# Side-chain replacements in a minibinder against a bacterial PurM-like C-terminal domain-containing protein

Target sequence: MGTHRAIAGDVVIINGFVGDHGAAIVDARGEMSLQNTIETDCQPLNSLIESMLKACPDIHCMRDATRGGIATVLNEFAQASDVCIRLKETALPVRDEVRGMCEILGLDPLYLANEGKVVAIVPAESADAVIEAMRAHPAGTHSAIVAEVTESPSSTVILTTLFGGERIVDMLVGEQLPRIC

Starting minibinder: DERVERWIREFERVVAKLAKMDDGEELFQKYFSNFARFLYRNFGVSFKRLGELYDELFFRYLILRYRYLHQ

This is the structural model for those sequences.
């Protein structure tokens, strides 16, 4: 899957809630579903990707986000394409209970592990078609546009916070693991 | 408030994990500070009640820590 074709004006789409797989929070709820007692975990993601490609054959970047959270994937895209990816905190789909535990434990949802997540960068003019296709799919009902691509500062991921400040989202070497998991 | 009680139960699970860690007391102080701020900011829990929660949860930590070390 490609990582090097992003250009300024593109948008970034993810297929659902960030960080649900974070082991401590998921285990603590007792609703750990879900998935995976059947060997079709990757099958819904494959058919989701087929729907996305049908809507936009010229998707510029796509990768599944498993280890290192979406922060790692976005940094790989930004570095490979020599672009800036500008995330909006308000656009990130994070469950309230995941957000609460991250606040308590001092964790960042952007670095929590994911399962069944895909991150794609598409041309802006294709974004509506792609997100509609994703939301029509069971694995994509909570799909969201979370970022836009700009030229500079290159090879950088920036988060715009709720009150308009910006911070760099660094590549985490290794995975962020809660110490209490 | 039922929501506050739910979050207290979640934090009790954190306390149980901390009791098994060599630096669990240091982490307890850090995580309880975050938890108290979270409860105050989101539910308006009074400082008096937060102080009572600290005493109750830290005592729970100490009991669980003692049991872990002497099992």
């Amino acid at each position: 899957m490609g990582t090097h074709r992003a250009i300024a004006g593109d948008v970034v789409i993810i297929n659902g809630f960030v960080g649900d797989h974070g082991a401590a929070i998921v285990d603590a709820r007792g609703e750990m579903s879900l998935q995976n007692t059947i060997e079709t975990d990757c099958q819904p993601l494959n058919s989701l990707i087929e729907s996305m490609l049908k809507a936009c054959p010229d998707i510029h970047c796509m990768r599944d986000a498993t280890r290192g959270g979406i922060a790692t994937v976005l940094n790989e895209f930004a570095q490979a394409s020599d672009v800036c990816i500008r995330l909006k905190e308000t656009a990130l789909p994070v469950r309230d209970e995941v957000r609460g535990m991250c606040e308590i434990l001092g964790l960042d949802p952007l670095y929590l592990a994911n399962e069944g997540k895909v991150v794609a960068i598409v041309p802006a003019e294709s974004a509506d078609a792609v997100i509609e296709a994703m939301r029509a799919h069971p694995a994509g009902t909570h799909s969201a546009i979370v970022a836009e691509v700009t030229e500079s500062p290159s090879s950088t991921v920036i988060l715009t916070t709720l009150f308009g400040g910006e911070r760099i989202v660094d590549m985490l070497v290794g995975e962020q693991l809660p110490r209490i998991c | 408030d039922e929501r506050v009680e739910r979050w207290i139960r979640e934090f009790e699970r954190v306390v149980a994990k901390l009791a098994k860690m060599d630096d669990g007391e240091e982490l307890f102080q850090k995580y309880f500070s975050n938890f108290a701020r979270f409860l105050y900011r989101n539910f308006g829990v009074s400082f008096k009640r937060l102080g009572e929660l600290y005493d109750e949860l830290f005592f729970r930590y100490l009991i669980l820590r003692y049991r872990y070390l002497h099992q």

All structures and outcomes here were computed, not measured, with each change in binding reflecting how a prediction model rated the interface.

Design 1. Glutamate was introduced in place of both Leu27 and Arg41 in the binder's second helix. Leu27 had grazed the target's Arg179, and Arg41 had no steady partner. The design ranked lower than the starting binder, which remained the incumbent. No reliable pose emerged, although an acid at position 41 might have been repelled by the target's nearby Glu103.

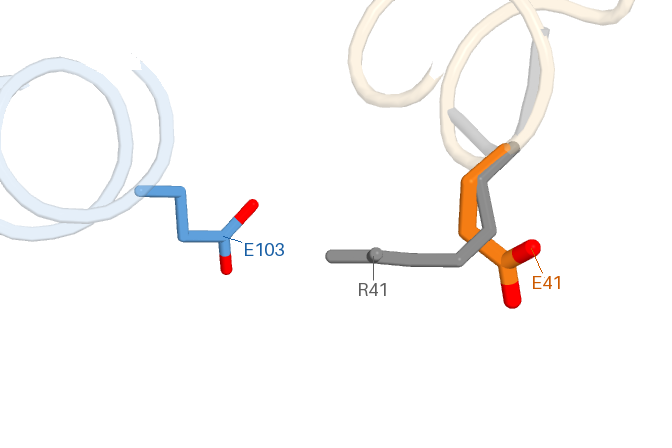
Glutamate (orange) in place of Arg41 (gray), overlaid on the earlier pose near the target's Glu103 (blue). Here and below, any dashes link polar atoms that lie close in one sampled model; the text follows the consensus of the predictions, so the two can differ.

Design 2. Lysine stood in place of Asn34 and histidine in place of Phe35. Both original residues had packed against the target's Ile104, and Asn34 had also hydrogen-bonded to its backbone. The pair underperformed in silico and was dropped. The binder could not be placed with confidence, perhaps because a charged chain and a polar ring suited this greasy spot poorly.

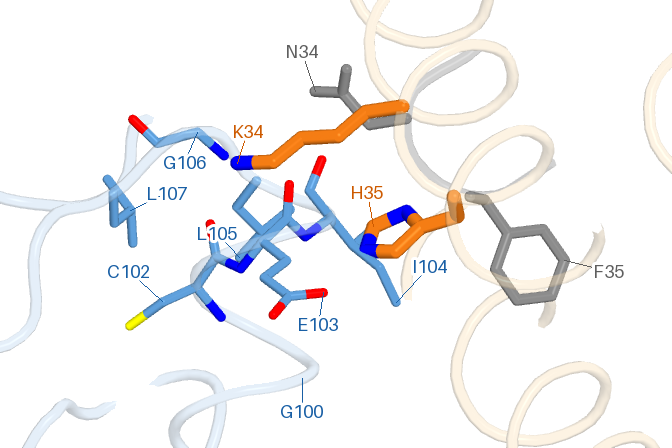
Lysine and histidine in place of Asn34 and Phe35, overlaid on the earlier pose near target residues Glu103, Ile104 and Leu105.

Design 3. Phenylalanine went in place of Glu10 in the first helix, and leucine in place of Phe35. Glu10 had only brushed the target's Met101, while Phe35 had rested on the target's Ile104. This design ranked far higher and became the incumbent. Phe10 lay against target residues Met32, Met101, Ile104 and Leu105, Leu35 kept the Ile104 contact, and the binder's Arg13 now reached the target's Glu31. Covering a hydrophobic patch with a ring instead of a carboxylate was a plausible source of the gain, though the two replacements were not separated.

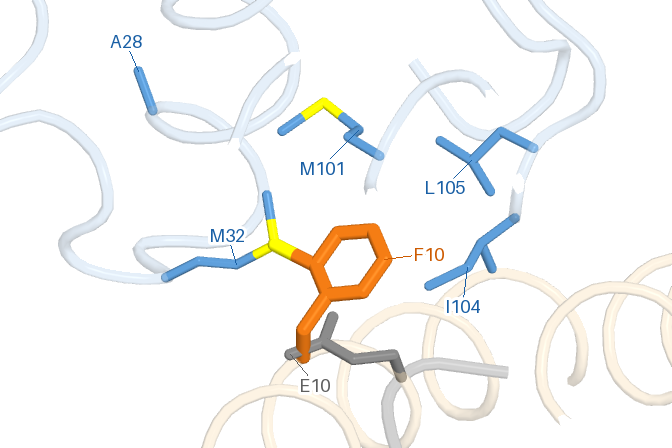
Phenylalanine in place of Glu10, with target residues Met32, Met101, Ile104 and Leu105.

Design 4. Glutamine was put in place of both Phe10 and Arg13. The ring had covered the target's hydrophobic patch, and the arginine had leaned on target residues Glu31 and Met32. The result fell far below the incumbent in the ranking. No dependable pose was found. Glutamine could presumably supply neither the broad nonpolar face of one residue nor the positive charge of the other.

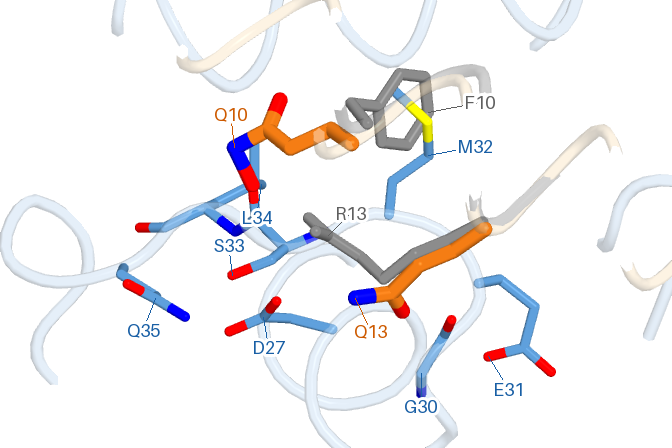
Glutamine in place of Phe10 and Arg13, with target residues Glu31, Met32 and Ser33.

Design 5. This design carried leucine in place of Phe10 and Met21, valine in place of Leu18, and alanine in place of Gly51. Phe10 had spanned the patch, Leu18 had touched the target's Ile180, and Met21, in a loop, had touched both Ile180 and the target's Arg179. Gly51, in the third helix, had no steady contact. The incumbent outperformed this combination in silico. On the target, Leu10 reached only Met32, Val18 scarcely met Ile180, and Leu21 kept only Arg179, while Ala51 engaged nothing. Hydrophobic character was apparently not enough without sufficient reach.

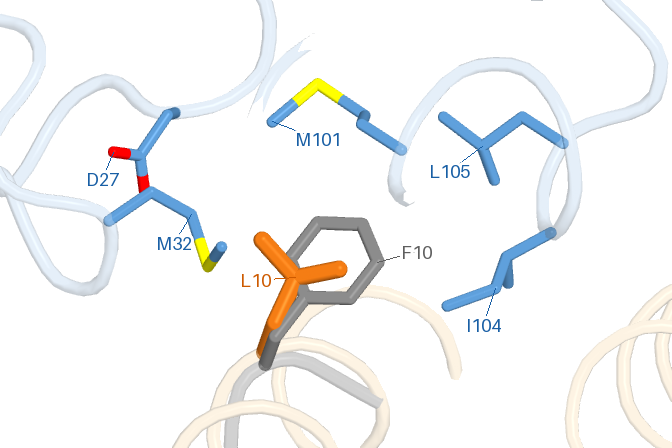
Leucine in place of Phe10, with target residues Met32, Met101, Ile104 and Leu105.

Design 6. Phenylalanine was tried in place of Leu18, which had packed on the target's Ile180, and glutamate in place of Asp23, which had formed a salt bridge with the target's Arg179. The ranking was essentially unchanged, and the incumbent stayed. Both new residues preserved the old interactions, while the binder's Tyr31 gained contact with Ile180 and its Val14 lost it. This end of the interface seemed to tolerate larger side chains of similar chemistry.

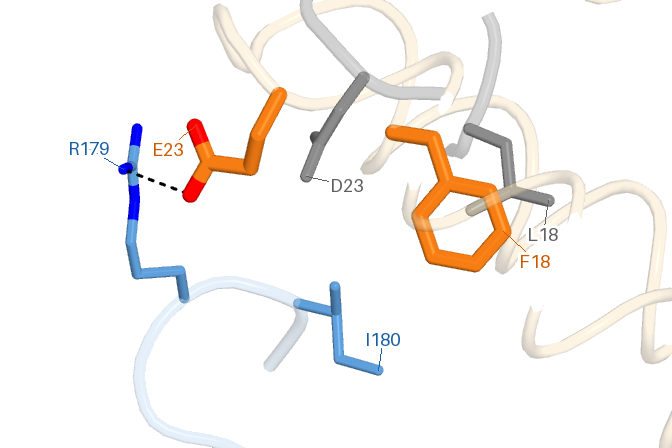
Phenylalanine in place of Leu18 and glutamate in place of Asp23, with the target's Arg179 and Ile180.

Design 7. Histidine appeared in place of Tyr31, which had lain against the target's Leu105, and glutamate in place of Asn34, the hydrogen-bonding partner of the target's Ile104. The design ranked far lower and was set aside. Glu34 still touched Ile104 but lost the bond to its backbone, as expected if the partner was a carbonyl, to which a carboxylate cannot donate. His31 kept the Leu105 contact and bonded to the Ile104 backbone instead, and the binder's Lys17 bonded to the backbone of the target's Ile180. These new bonds evidently did not compensate.

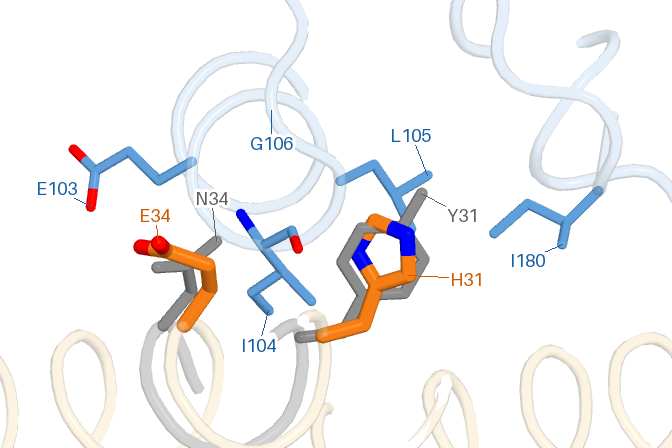
Histidine in place of Tyr31 and glutamate in place of Asn34, with target residues Ile104, Leu105 and Ile180.

Design 8. The first helix received lysine in place of Arg6 and glutamate in place of Ala16, and the third received isoleucine in place of Leu53 and arginine in place of Phe59. None of the four had steady target contacts in the incumbent. The design outperformed it in silico, and all four replacements were carried forward. Lys6 packed on the target's Met32 and formed a salt bridge with its Glu97, while Glu16 paired with the target's Arg29. Ile53 and Arg59 made no lasting contact. The new charge pairs may have outweighed two drawbacks: the binder's Arg13 now lay near the like-charged Arg29, and its Met21 no longer touched the target's Ile180.

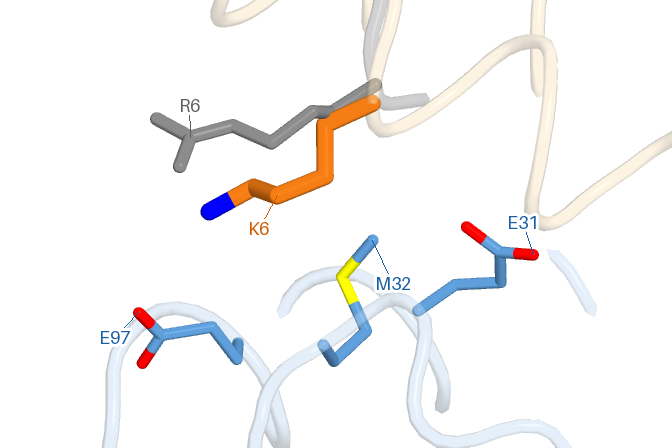
Lysine in place of Arg6, with target residues Glu31, Met32 and Glu97.

Design 9. Asparagine was used in place of Arg9, methionine in place of Val14, tryptophan in place of Met21, and valine in place of Asn34. On the target, Arg9 had formed a salt bridge with Glu31, Val14 had touched Leu105 and Ile180, Met21 had met Arg179, and Asn34 had bonded to Ile104. The design underperformed the incumbent in silico by a wide margin. Its pose was too uncertain to interpret, but the new side chains could reproduce neither the salt bridge nor the hydrogen bond.

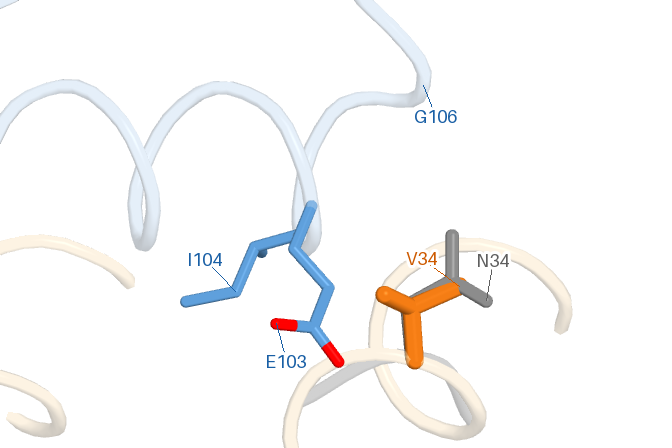
Valine in place of Asn34, overlaid on the earlier pose near target residues Glu103, Ile104 and Gly106.

Design 10. Leucine stood in place of Trp7, Lys17 and Tyr31, and isoleucine in place of Asn34. Trp7 had stretched across target residues Met32, Glu97, Gly100, Met101 and Ile104, while the other three had touched the target's Ile180, Leu105 and Ile104, respectively. This design ranked far below the incumbent, and no convincing pose resulted. Aliphatic chains probably could not stand in for broad rings and an amide, though no single replacement could be blamed.

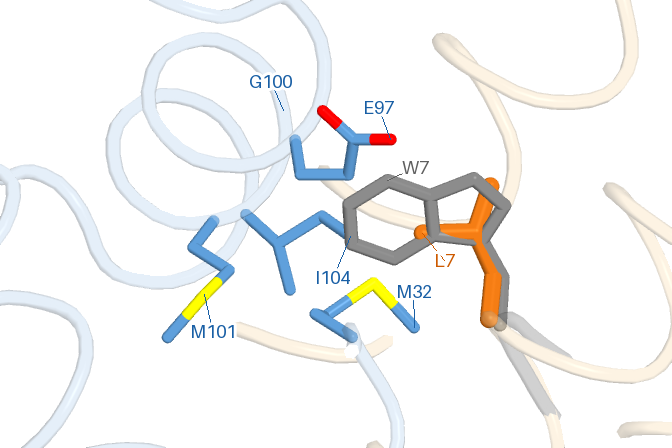
Leucine in place of Trp7, overlaid on the earlier pose with target residues Met32, Glu97, Gly100, Met101 and Ile104.

Design 11. Valine went in place of Lys17, which had packed on the target's Ile180, and tyrosine in place of Leu35, which had packed on the target's Ile104. The pair ranked lower and was not kept. Both contacts survived, and the binder's Phe10 regained one with Ile104 that the incumbent lacked, so the contacts did not explain the decline.

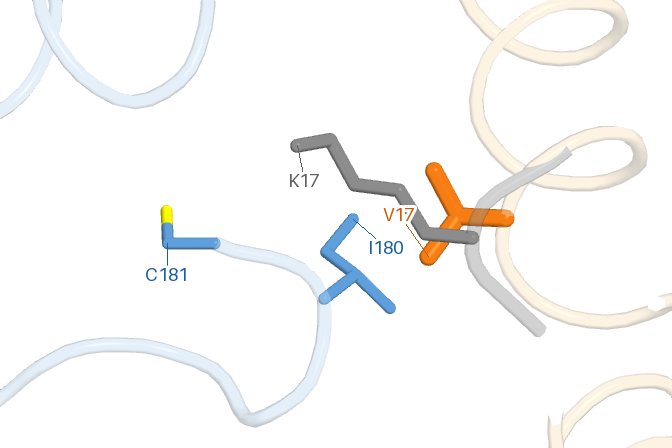
Valine in place of Lys17, with the target's Ile180 and Cys181.

Design 12. Tryptophan was set in place of Arg13 and methionine in place of Asn34. Arg13 had lain against the target's Arg29 and formed a salt bridge with its Glu31, and Asn34 had bonded to the target's Ile104 backbone. The incumbent far outperformed this design in silico. The binder shifted, and its Val14 lost the target's Leu105. Trp13 and Met34 still packed on Arg29 and Ile104, respectively, but both polar links were gone, which likely cost more than relieving the repulsion between arginines gained.

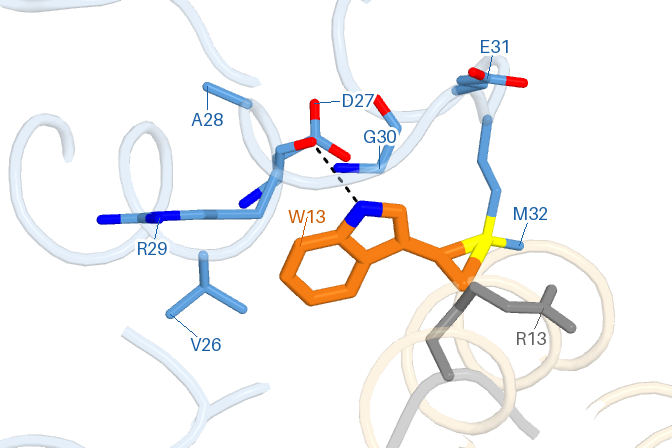
Tryptophan in place of Arg13, with target residues Arg29, Glu31 and Met32.

Design 13. Tyrosine was introduced in place of Phe10 and histidine in place of Arg41. In the incumbent, Phe10 had packed on target residues Val26, Met32, Met101 and Leu105, and Arg41 had formed a salt bridge with the target's Glu103. The design ranked lower and was discarded. Tyr10 hydrogen-bonded to the Val26 backbone and touched the target's Glu31, Met32 and Met101, but not Leu105. His41 had no steady partner, and the binder's Val14 and Phe38 lost the target's Leu105 and Ile104, respectively. One new hydrogen bond apparently did not repay the lost packing and charge pair.

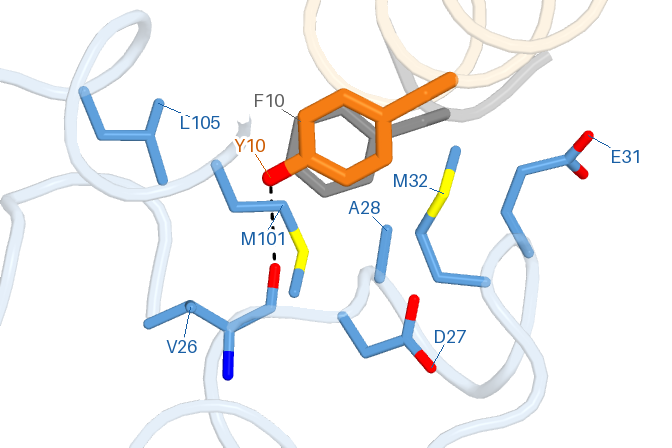
Tyrosine in place of Phe10, with target residues Val26, Glu31, Met32, Met101 and Leu105.

Design 14. Glutamine was put in place of Arg9, a partner of the target's Glu31, and the original glutamate in place of Phe10, which had covered the hydrophobic patch. In silico, the design underperformed the incumbent heavily. Neither new residue held a steady contact, and the binder's Glu16 lost its salt bridge with the target's Arg29. This was consistent with a need for a ring at position 10, although losing Arg9 may also have mattered.

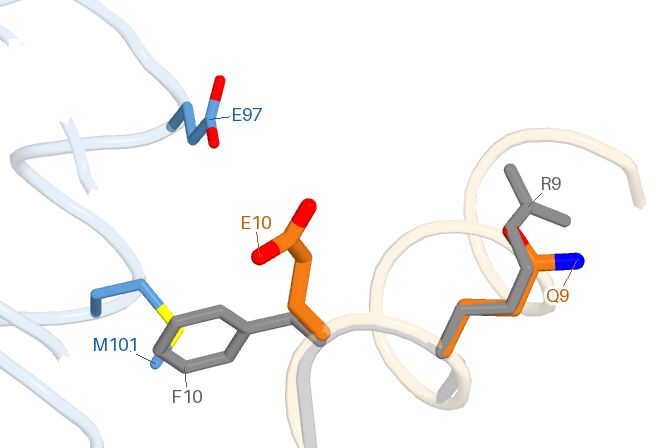
Glutamate in place of Phe10 and glutamine in place of Arg9, with the earlier binder overlaid on the new pose near the target's Glu97 and Met101.

Design 15. Methionine stood in place of Arg13, phenylalanine in place of Lys17 and Leu35, and serine in place of Phe38. On the target, Arg13 had met Arg29 and Glu31, Lys17 had touched Ile180, Leu35 had touched Ile104, and Phe38 had covered Gly100, Glu103 and Ile104. The design ranked far lower than the incumbent. No trustworthy pose was obtained, but removing a salt bridge and shrinking a large contact residue were plausible causes.

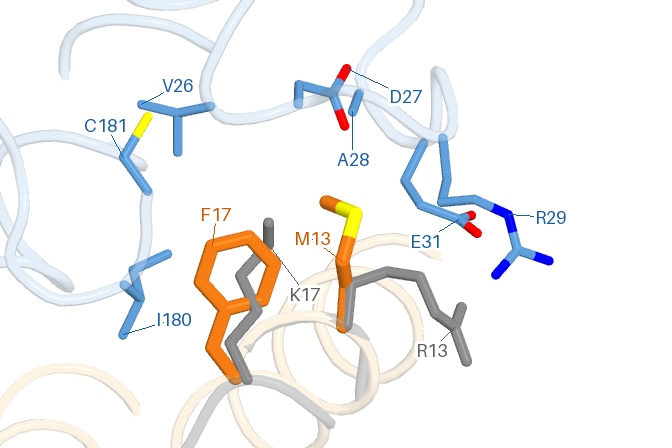
Methionine in place of Arg13 and phenylalanine in place of Lys17, overlaid on the earlier pose near target residues Arg29, Glu31 and Ile180.

Design 8, which included the replacements of design 3, was the best overall. It ranked far higher than the starting binder, and its interface was predicted with confidence.

Final sequence: DERVEKWIRFFERVVEKLAKMDDGEELFQKYFSNLARFLYRNFGVSFKRLGEIYDELFRRYLILRYRYLHQ

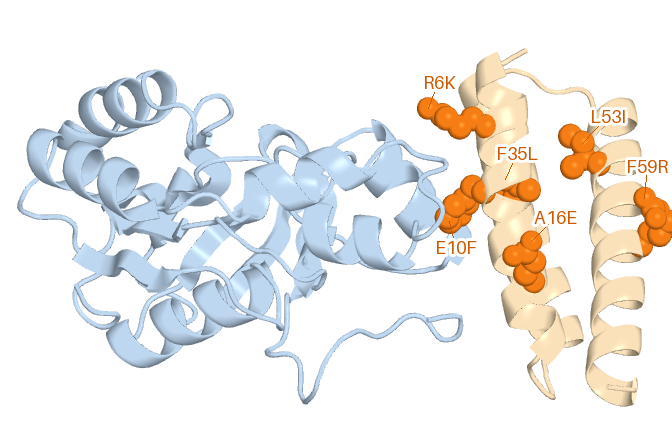
The final complex, with the target pale blue, the binder pale orange, and side chains that differ from the start as orange spheres.

The predictions favored broad nonpolar cover over the target's Met32, Met101, Ile104 and Leu105, supplied by aromatic binder residues at positions 7, 10, 11, 31 and 38, with Val14 and Leu35 alongside. They also favored asparagine at position 34 for its bond to the target's Ile104 backbone. Near the target's Ile180, either leucine or phenylalanine served at position 18.

Around this core, the preferred design matched charges. The binder's Lys6 met the target's Glu97, its Arg9 and Arg13 met Glu31, and its Arg41 met Glu103, while binder acids at positions 16 and 23 met the target's Arg29 and Arg179. The predictions argued against smaller or more polar residues at position 10, shrinking the other contact rings, replacing Asn34, and removing the arginines that faced target glutamates. Because replacements always came in groups, these preferences were inferences, best supported at the repeatedly varied positions 10 and 34.